Interviewer: The target is a bacterial DUF5069 domain-containing protein: MENLDKVRLLAPDLRDGKDFPRSPRETLAGYVIAARVVDKCRADLAGWLGEYGTNCPLDRVWLDFAEIDYDELRGFLATGASDEQVEEWIRERAKQKTAEEIVPWNNQQRDRRLSDVPVELQVFMEGYVKQFVPRNKVVYTLFDIYDYEEQRA

The starting design is a 65-residue minibinder: SRRVRRVIMGFLWAVLQYGDEVDVREAMRQVFDSAGVDDEEDRELLLGIEEFMLEVHRRSQERAR

Backbone model:
Amino acid sequence: MENLDKVRLLAPDLRDGKDFPRSPRETLAGYVIAARVVDKCRADLAGWLGEYGTNCPLDRVWLDFAEIDYDELRGFLATGASDEQVEEWIRERAKQKTAEEIVPWNNQQRDRRLSDVPVELQVFMEGYVKQFVPRNKVVYTLFDIYDYEEQRA
Amino acid sequence: SRRVRRVIMGFLWAVLQYGDEVDVREAMRQVFDSAGVDDEEDRELLLGIEEFMLEVHRRSQERAR
């Protein structure tokens, strides 16, 4: 089986709202955001990225913490690696990190709110939320916005 | 569009992660380059949003002194 064929068996098709990357809440190797980064990278390799971007600031929140180079991760994913193989690969890169380091970092990202940004951006985001988040949903965290827009909550 | 929404959300994360205007601008440059925006109207909109958000961030950094 060709490497691209293996990637395409695993990649979501992110074009035109057909599918979505995993929630930033989903963990991979114990890290939030990581599963989403992997999905978008697989979609890019497959030619199915659509309007999403790879190696974006959210992705780099995890990549910087885990000290992982995006291009190295992309190269590994291009082999058609499964999630289990990717988790082993990630653990090797971050082997000095313990649960006592990872879990508080996860919680810090989970807790990021609109109130953490400068007030002018909070005002700007009032219009954004009104336009793109269903009226019956309450936004507590930035992760909520992703899940509402991608129809997971 | 979803592309514009992802850029806006990315900007928020860049502000939270880096704090400094130069670092935030660099982080956003890659997002614009990789977005593959072919529509001139979308391109103009994204550039305007970026400039607005960078100006807001700059003022907040000056206030924090």
């Amino acid at each position: 089986m060709e490497n691209l064929d293996k990637v395409r068996l695993l990649a979501p098709d992110l074009r035109d709202g057909k599918d979505f990357p995993r929630s930033p809440r989903e963990t991979l190797a114990g890290y939030v955001i990581a599963a989403r980064v992997v999905d978008k990278c697989r979609a890019d390799l497959a030619g199915w990225l659509g309007e999403y971007g790879t190696n974006c600031p959210l992705d780099r929140v995890w990549l910087d913490f885990a000290e992982i180079d995006y291009d190295e991760l992309r190269g590994f994913l291009a082999t058609g690696a499964s999630d289990e193989q990717v988790e082993e690969w990630i653990r090797e890169r971050a082997k000095q990190k313990t649960a006592e380091e990872i879990v508080p970092w996860n919680n810090q990202q989970r807790d990021r709110r609109l109130s953490d940004v400068p007030v002018e951006l909070q005002v700007f985001m009032e219009g954004y939320v009104k336009q793109f988040v269903p009226r019956n949903k309450v936004v507590y965290t930035l992760f909520d916005i992703y899940d509402y827009e991608e129809q997971r909550a | 569009s979803r592309r514009v929404r992802r850029v806006i959300m990315g900007f928020l994360w860049a502000v939270l992660q880096y704090g400094d205007e130069v670092d935030v601008r660099e982080a956003m440059r890659q997002v614009f380059d990789s977005a593959g925006v072919d529509d001139e109207e979308d391109r103009e909109l994204l550039l305007g949003i970026e400039e607005f958000m960078l100006e807001v961030h700059r003022r907040s950094q000056e206030r924090a002194r």

How does it sit?

Designer: Its first helix carries most of the interface. Binder Trp13 sits among target Pro57, Leu58, Arg112, Leu142, Phe143 and Tyr146, while the second helix meets target Pro57 and Arg60, and the third covers target Pro118, Glu120, Leu121 and Phe124. All structures and outcomes here are model predictions, presumably reasonable but unmeasured.

Interviewer: Call the best design so far the template. Swapped residues are always the binder's, and their partners the target's. Take Arg2 to Met, Phe11 to Tyr and Gln17 to Tyr. Arg2 touches Phe20, Glu51 and Tyr52; Phe11, Leu121; Gln17, Val61. Is affinity expected to rise or fall?

Designer: Neither, so the template stays. Met2 loses Phe20 but keeps a backbone hydrogen bond to Glu51, and both tyrosines retain the old partners.

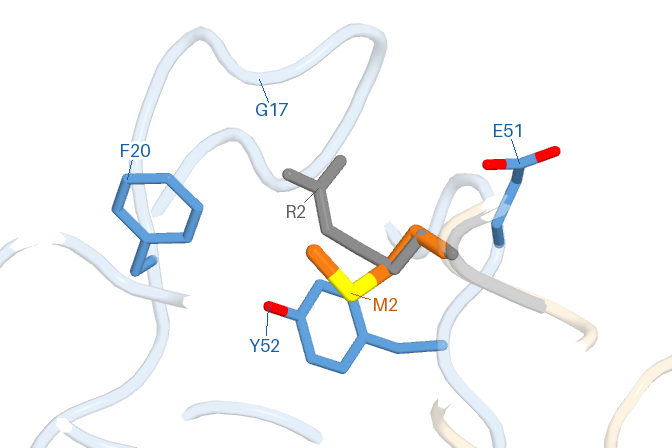
Arg2 to Met near target Phe20, Glu51 and Tyr52, with the old side chain gray, the new orange and target residues blue. These views use one predicted model apiece and draw its polar contacts as dashes; a bond that most other predictions lack is treated as absent in the text.

Interviewer: Are Phe11 to Trp, Leu16 to Phe and Phe52 to His tolerated? The originals touch, respectively, Leu121; Arg112, Asp116 and Val117; and Phe124.

Designer: No, predicted affinity drops. Phe16 keeps those partners, but Trp11 and His52 make no steady contact, probably leaving the hydrophobic patch less covered.

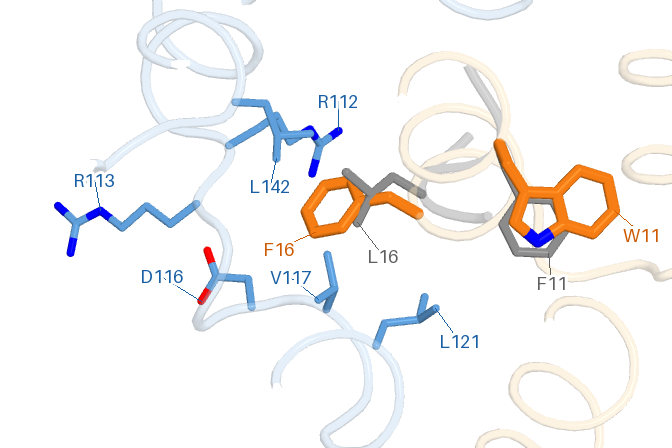
Leu16 to Phe and Phe11 to Trp, with target Arg112, Val117 and Leu121.

Interviewer: Would Trp13 to Asp with Leu16 to Gln outcompete the template? Trp13 fills its pocket and hydrogen-bonds to Tyr146; Leu16 lies against Val117.

Designer: It is predicted to lose badly, and the model cannot place it reliably. Polar groups presumably suit this largely greasy site poorly.

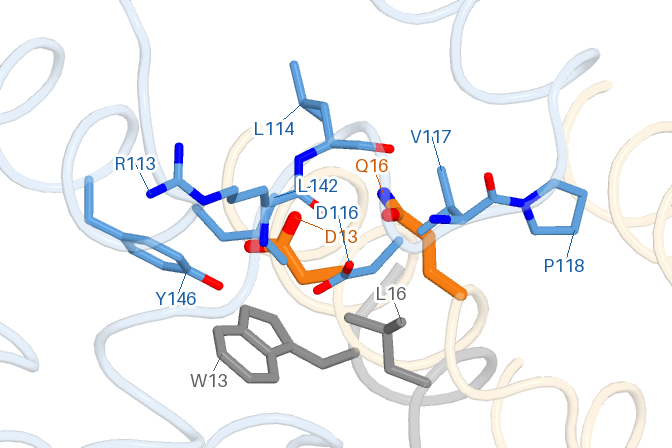
Trp13 to Asp and Leu16 to Gln, overlaid on the template's pose near target Val117, Leu142 and Tyr146.

Interviewer: Do Arg5 to Lys and Leu12 to Phe improve complementarity? Arg5 touches Tyr128 and Phe132 and salt-bridges Glu149; Leu12 touches Leu121 and Met125.

Designer: No, modelled binding is unchanged. Lys5 keeps its neighbors without the salt bridge, and Phe12 adds Val117 and Phe124, so there seems to be room for a ring.

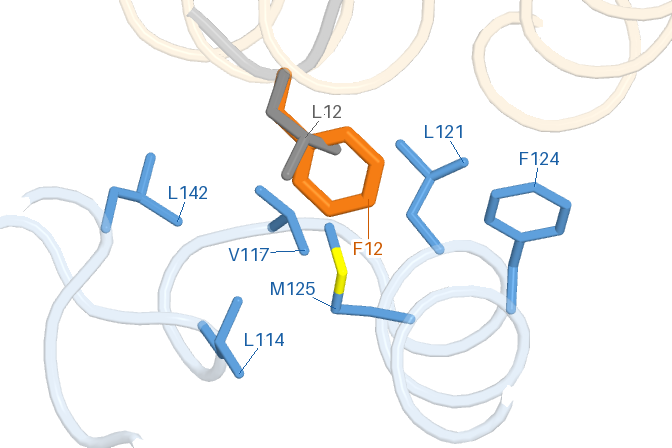
Leu12 to Phe among target Val117, Leu121, Phe124 and Met125.

Interviewer: Now Leu12 to Trp, on Leu121 and Met125, with Phe52 to Tyr, on Phe124. True or false: this mutant binds less tightly?

Designer: True, by prediction. Trp12 additionally reaches Leu114, Val117 and Leu142, and Tyr52 keeps Phe124, but binder Arg5 loses its salt bridge. The contacts offer no clear explanation.

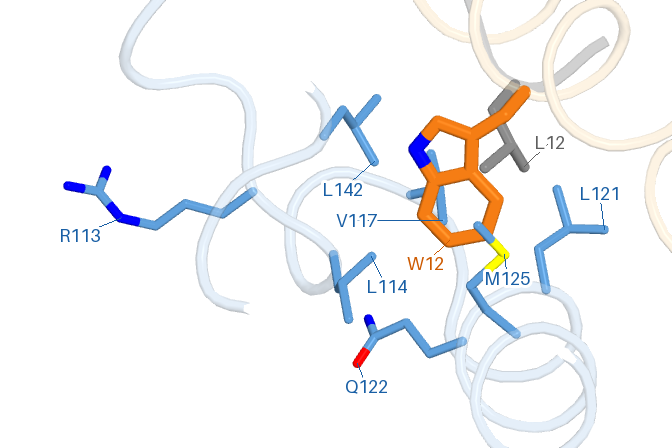
Leu12 to Trp among target Leu114, Leu121, Met125 and Leu142.

Interviewer: Arg3 rests on Glu51, and Tyr18 hydrogen-bonds to Asp64. Should Arg3 to Asp with Tyr18 to Phe enhance or reduce affinity?

Designer: Neither is expected. Both new residues only graze the target, suggesting the old contacts contribute little.

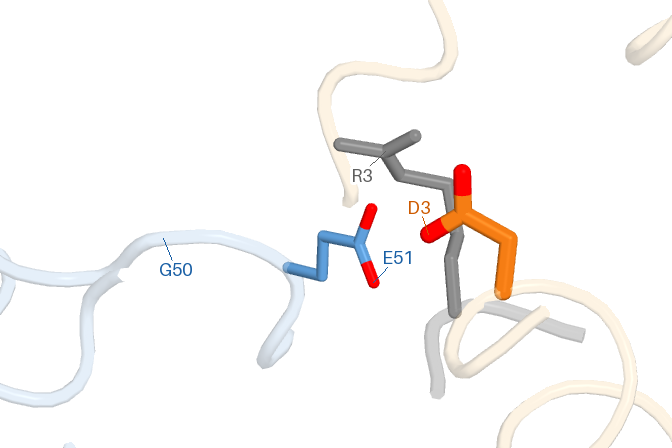
Arg3 to Asp beside target Gly50 and Glu51.

Interviewer: Are Leu12 to Met and Phe52 to Ile tolerated, where the originals cover Leu121, Met125 and Phe124?

Designer: Yes, with predicted affinity unchanged. Met12 keeps the same partners, and Ile52 touches Glu120, Leu121 and Phe124. Hydrophobic character may matter more than a ring here.

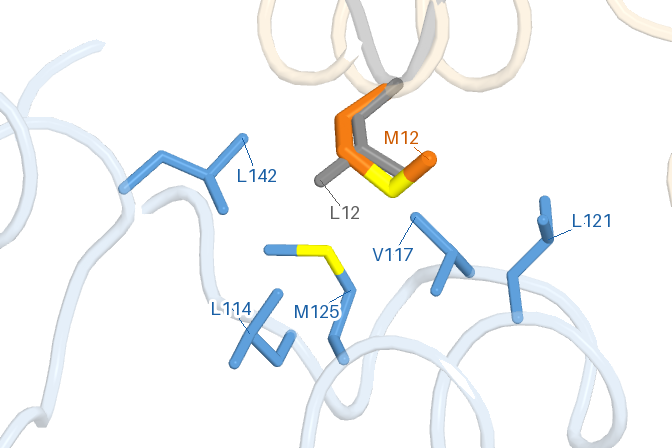
Leu12 to Met near target Leu121 and Met125.

Interviewer: Would Arg3 to Asn, Leu12 to Arg and Trp13 to Asp beat the template? They replace the contacts with Glu51, with Leu121 and Met125, and with the tryptophan pocket.

Designer: No, the mutant is predicted to fall far behind, with no dependable placement. Burying charges at the interface's center is the likely cost.

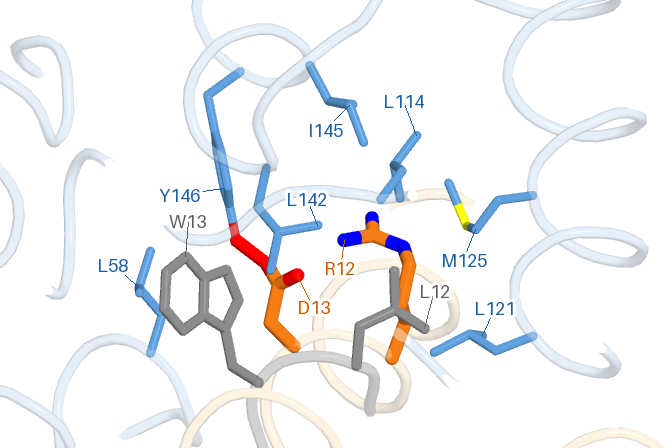
Trp13 to Asp and Leu12 to Arg near target Leu58, Met125, Leu142 and Tyr146.

Interviewer: Do Trp13 to Phe, Leu16 to Phe and Met53 to Ser improve the fit? Trp13 bonds to Tyr146, Leu16 touches Val117, and Met53 touches Leu121.

Designer: No, computed binding worsens. Phe13 stays in the pocket but cannot make that hydrogen bond, Phe16 adds Leu142, and Ser53 loses contact. Either loss could be responsible.

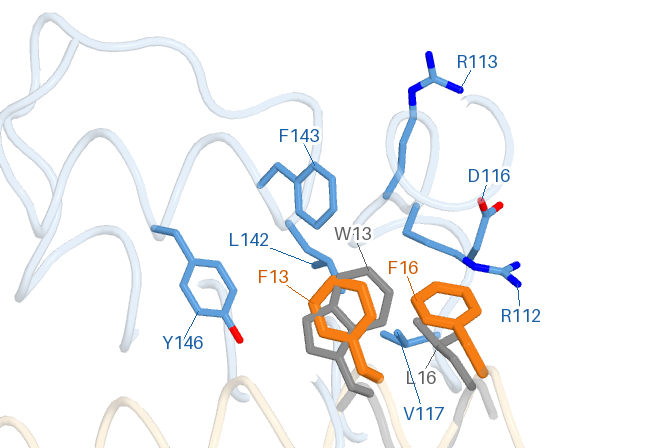
Trp13 to Phe and Leu16 to Phe near target Arg112, Leu142, Phe143 and Tyr146.

Interviewer: Consider Arg6 to Lys, Leu16 to Met and Ser60 to Trp. Arg6 touches Tyr52 and Tyr146 and salt-bridges Glu149 and Glu150, near target Arg36. Leu16 touches Arg112, Asp116 and Val117; Ser60, Pro118. True or false: binding weakens?

Designer: False; predicted binding is far tighter, and this becomes the template. Lys6 keeps only Tyr52, Met16 trades Asp116 for Leucine's neighbor-free spot on Leu142, and Trp60 lies on Pro118. Less charge repulsion from Arg36 and broader hydrophobic cover may help, but no swap earns sole credit.

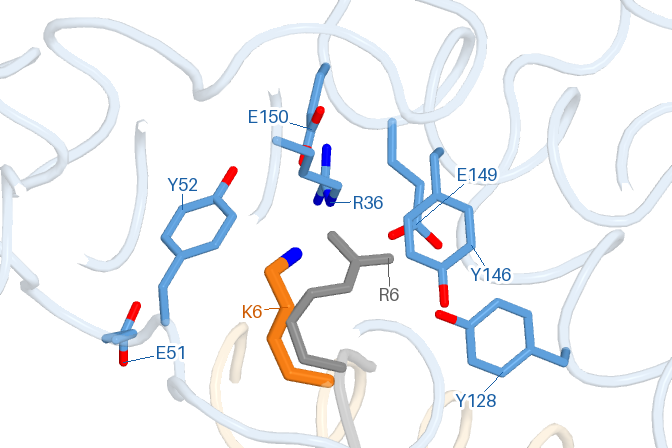
Arg6 to Lys near target Arg36, Tyr52, Glu149 and Glu150.

Interviewer: Ser1 grazes Glu51, Arg5 touches Tyr128 and Phe132, and Trp60 covers Pro118. Which way do Ser1 to Lys, Arg5 to Tyr and Trp60 to Tyr move affinity?

Designer: A large reduction is expected. Lys1 has no steady partner, Tyr5 adds Ile145 and Glu149, and Tyr60 keeps Pro118. Binder Ile8 and Met9 lose aromatic partners, perhaps reflecting a disturbed first helix.

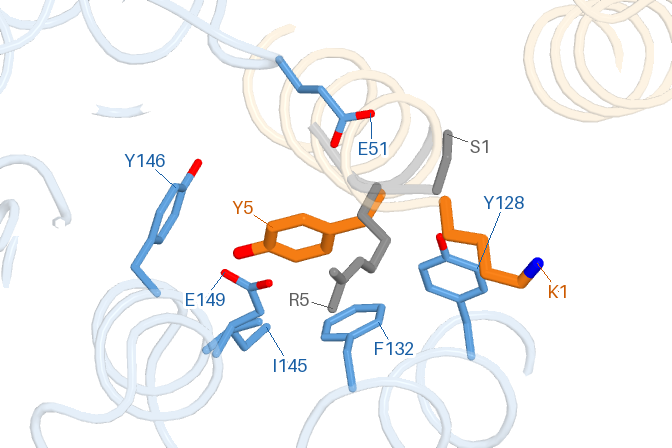
Arg5 to Tyr and Ser1 to Lys near target Glu51, Tyr128, Phe132 and Glu149.

Interviewer: Are Arg5 to Lys, Val31 to Met and Met53 to Gln tolerated? The originals touch Tyr128 and Phe132; Pro57; and Leu121 and Phe124.

Designer: No, much predicted affinity is lost. Lys5 trades Phe132 for Glu149, Met31 adds Cys56, and Gln53 disengages. As with serine, a polar residue at 53 seems to abandon the hydrophobic patch.

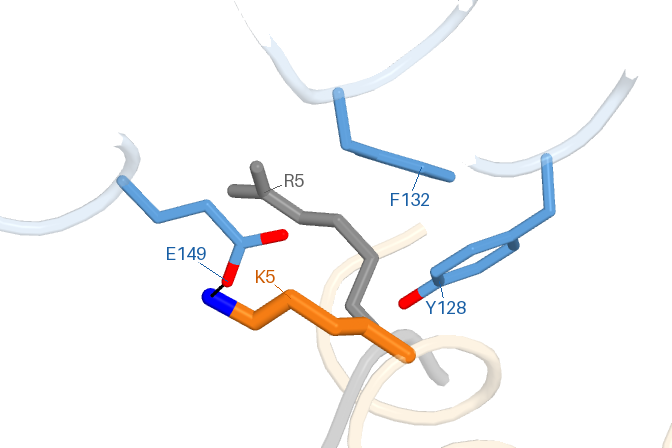
Arg5 to Lys beside target Tyr128, Phe132 and Glu149.

Interviewer: Would Ser1 to Arg with Val56 to Lys outcompete the template? Ser1 skims Glu51; Val56 touches Pro118, Glu120 and Leu121.

Designer: It would plausibly lose by a wide margin. Arg1 finds no partner, and Lys56 loses Pro118 without salt-bridging Glu120. A long, charged chain probably fits this niche poorly.

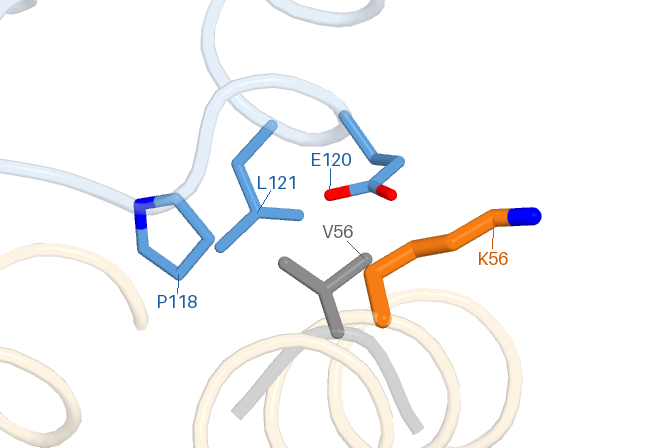
Val56 to Lys near target Pro118, Glu120 and Leu121.

Interviewer: Do Arg5 to Lys and Phe52 to Pro improve complementarity? Arg5 meets Tyr128 and Phe132; Phe52 now spans Glu120, Leu121 and Phe124.

Designer: No, modelled binding is much worse. Lys5 keeps its partners and adds Glu149, while Pro52 loses contact. Proline may also distort the third helix, whose Ile49 and Arg63 lose their partners.

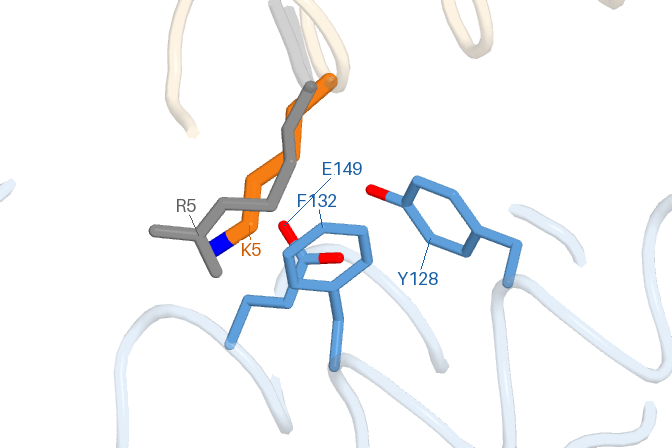
Arg5 to Lys with target Tyr128, Phe132 and Glu149.

Interviewer: Gln17 touches Val61, and Ser34 has no steady partner. True or false: Gln17 to His with Ser34 to Gln binds less tightly?

Designer: False; it is predicted to bind more tightly and becomes the template. His17 keeps Val61 and hydrogen-bonds to Asp64 and Arg60's backbone. Gln34 reaches Gly53 and bonds to Thr54's backbone. Both seem to satisfy polar groups at the rim.

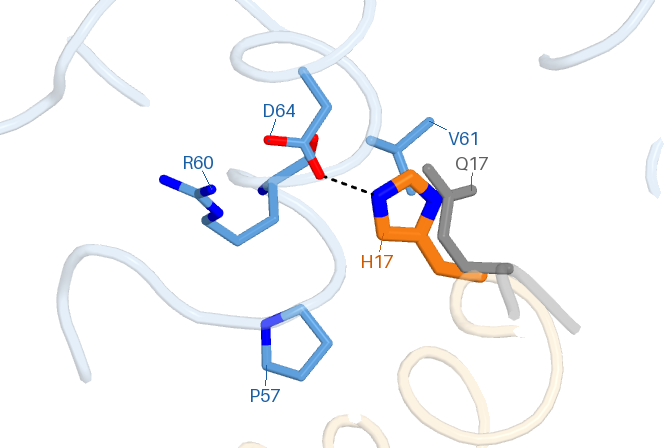
Gln17 to His near target Arg60, Val61 and Asp64.

Interviewer: Met16 touches Val117 and Leu142; Met53, Leu121 and Phe124. Are Met16 to Leu and Met53 to Phe enhancing or reducing?

Designer: Expected to be neither, so the template stands. Leu16 trades Leu142 for Asp116, and Phe53 keeps both partners, apparently preserving enough hydrophobic cover.

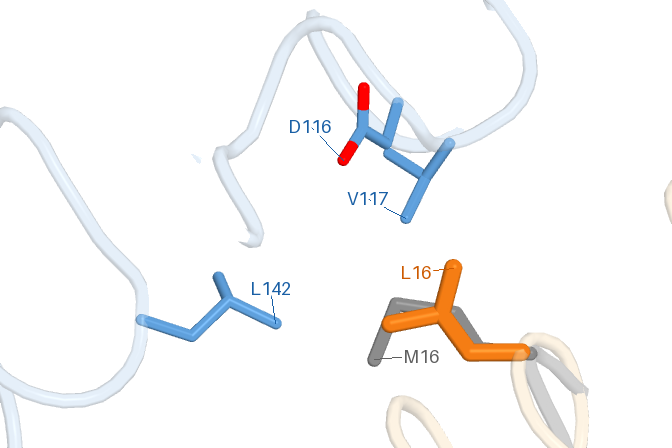
Met16 to Leu near target Asp116, Val117 and Leu142.

Interviewer: Are Leu12 to Asp and Val31 to Phe tolerated? Leu12 touches Met125 and Leu142, and Val31 touches Pro57.

Designer: No, predicted affinity falls sharply. The binder shifts, Asp12 keeps only Met125, and Phe31 moves to Cys56. A buried charge, added bulk or both could be responsible.

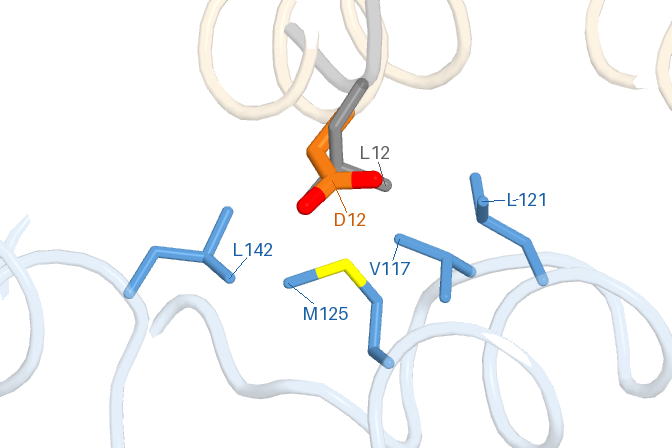
Leu12 to Asp near target Met125 and Leu142.

Interviewer: Would Arg5 to His, Gln30 to Arg and Val56 to Ile beat the template? Arg5 touches Tyr128 and Phe132, Gln30 bonds to Asn55's backbone, and Val56 touches Pro118, Glu120 and Leu121.

Designer: No, it is predicted to lose heavily. His5 hydrogen-bonds to Tyr128 and Glu149 but leaves Phe132, Arg30 touches Asn55 without the bond, and Ile56 keeps its partners. Those losses may contribute, though the drop's size is unexplained.

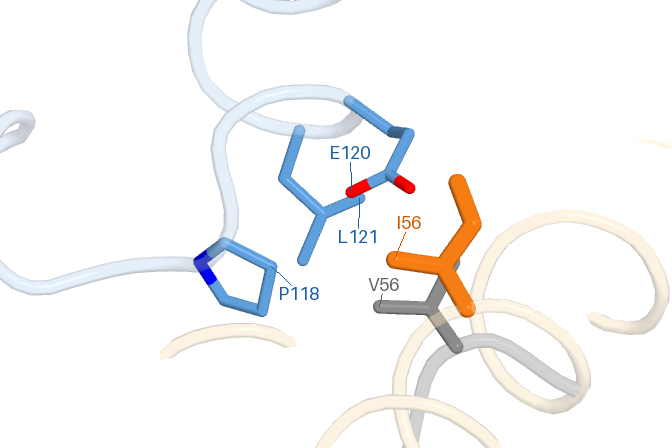
Val56 to Ile near target Pro118, Glu120 and Leu121.

Interviewer: Which design comes out best?

Designer: The one carrying Arg6 to Lys, Leu16 to Met, Gln17 to His, Ser34 to Gln and Ser60 to Trp, confidently placed and predicted to bind far better than the start: SRRVRKVIMGFLWAVMHYGDEVDVREAMRQVFDQAGVDDEEDRELLLGIEEFMLEVHRRWQERAR

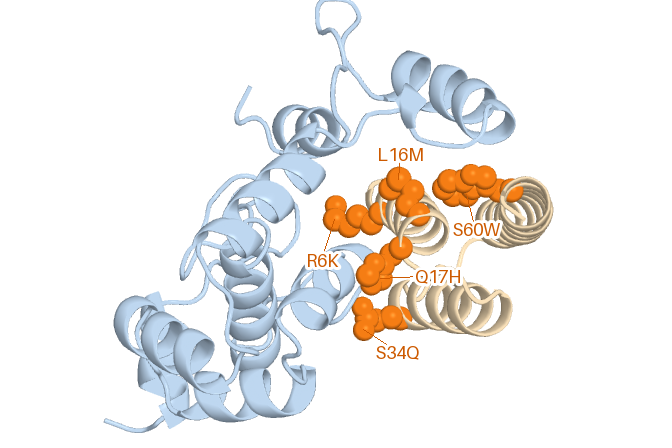
The final complex, with the target pale blue, the binder pale orange and changed side chains as orange spheres.

Interviewer: What does this target want from a binder?

Designer: The predictions favor a hydrophobic center: Trp13 in the pocket by target Tyr146, leucine, methionine or phenylalanine at 12, and methionine or leucine at 16. Along target Pro118, Leu121 and Phe124, they favor nonpolar residues at 52 and 53, Val56 and Trp60. At the rim, they favor hydrogen bonds from His17, Gln30 and Gln34, with Arg5 and Lys6 alongside. Because swaps come in groups, individual preferences remain inferences. The predictions argue against charges at 12, 13 or 56, polar residues at 52 or 53, and proline in the third helix.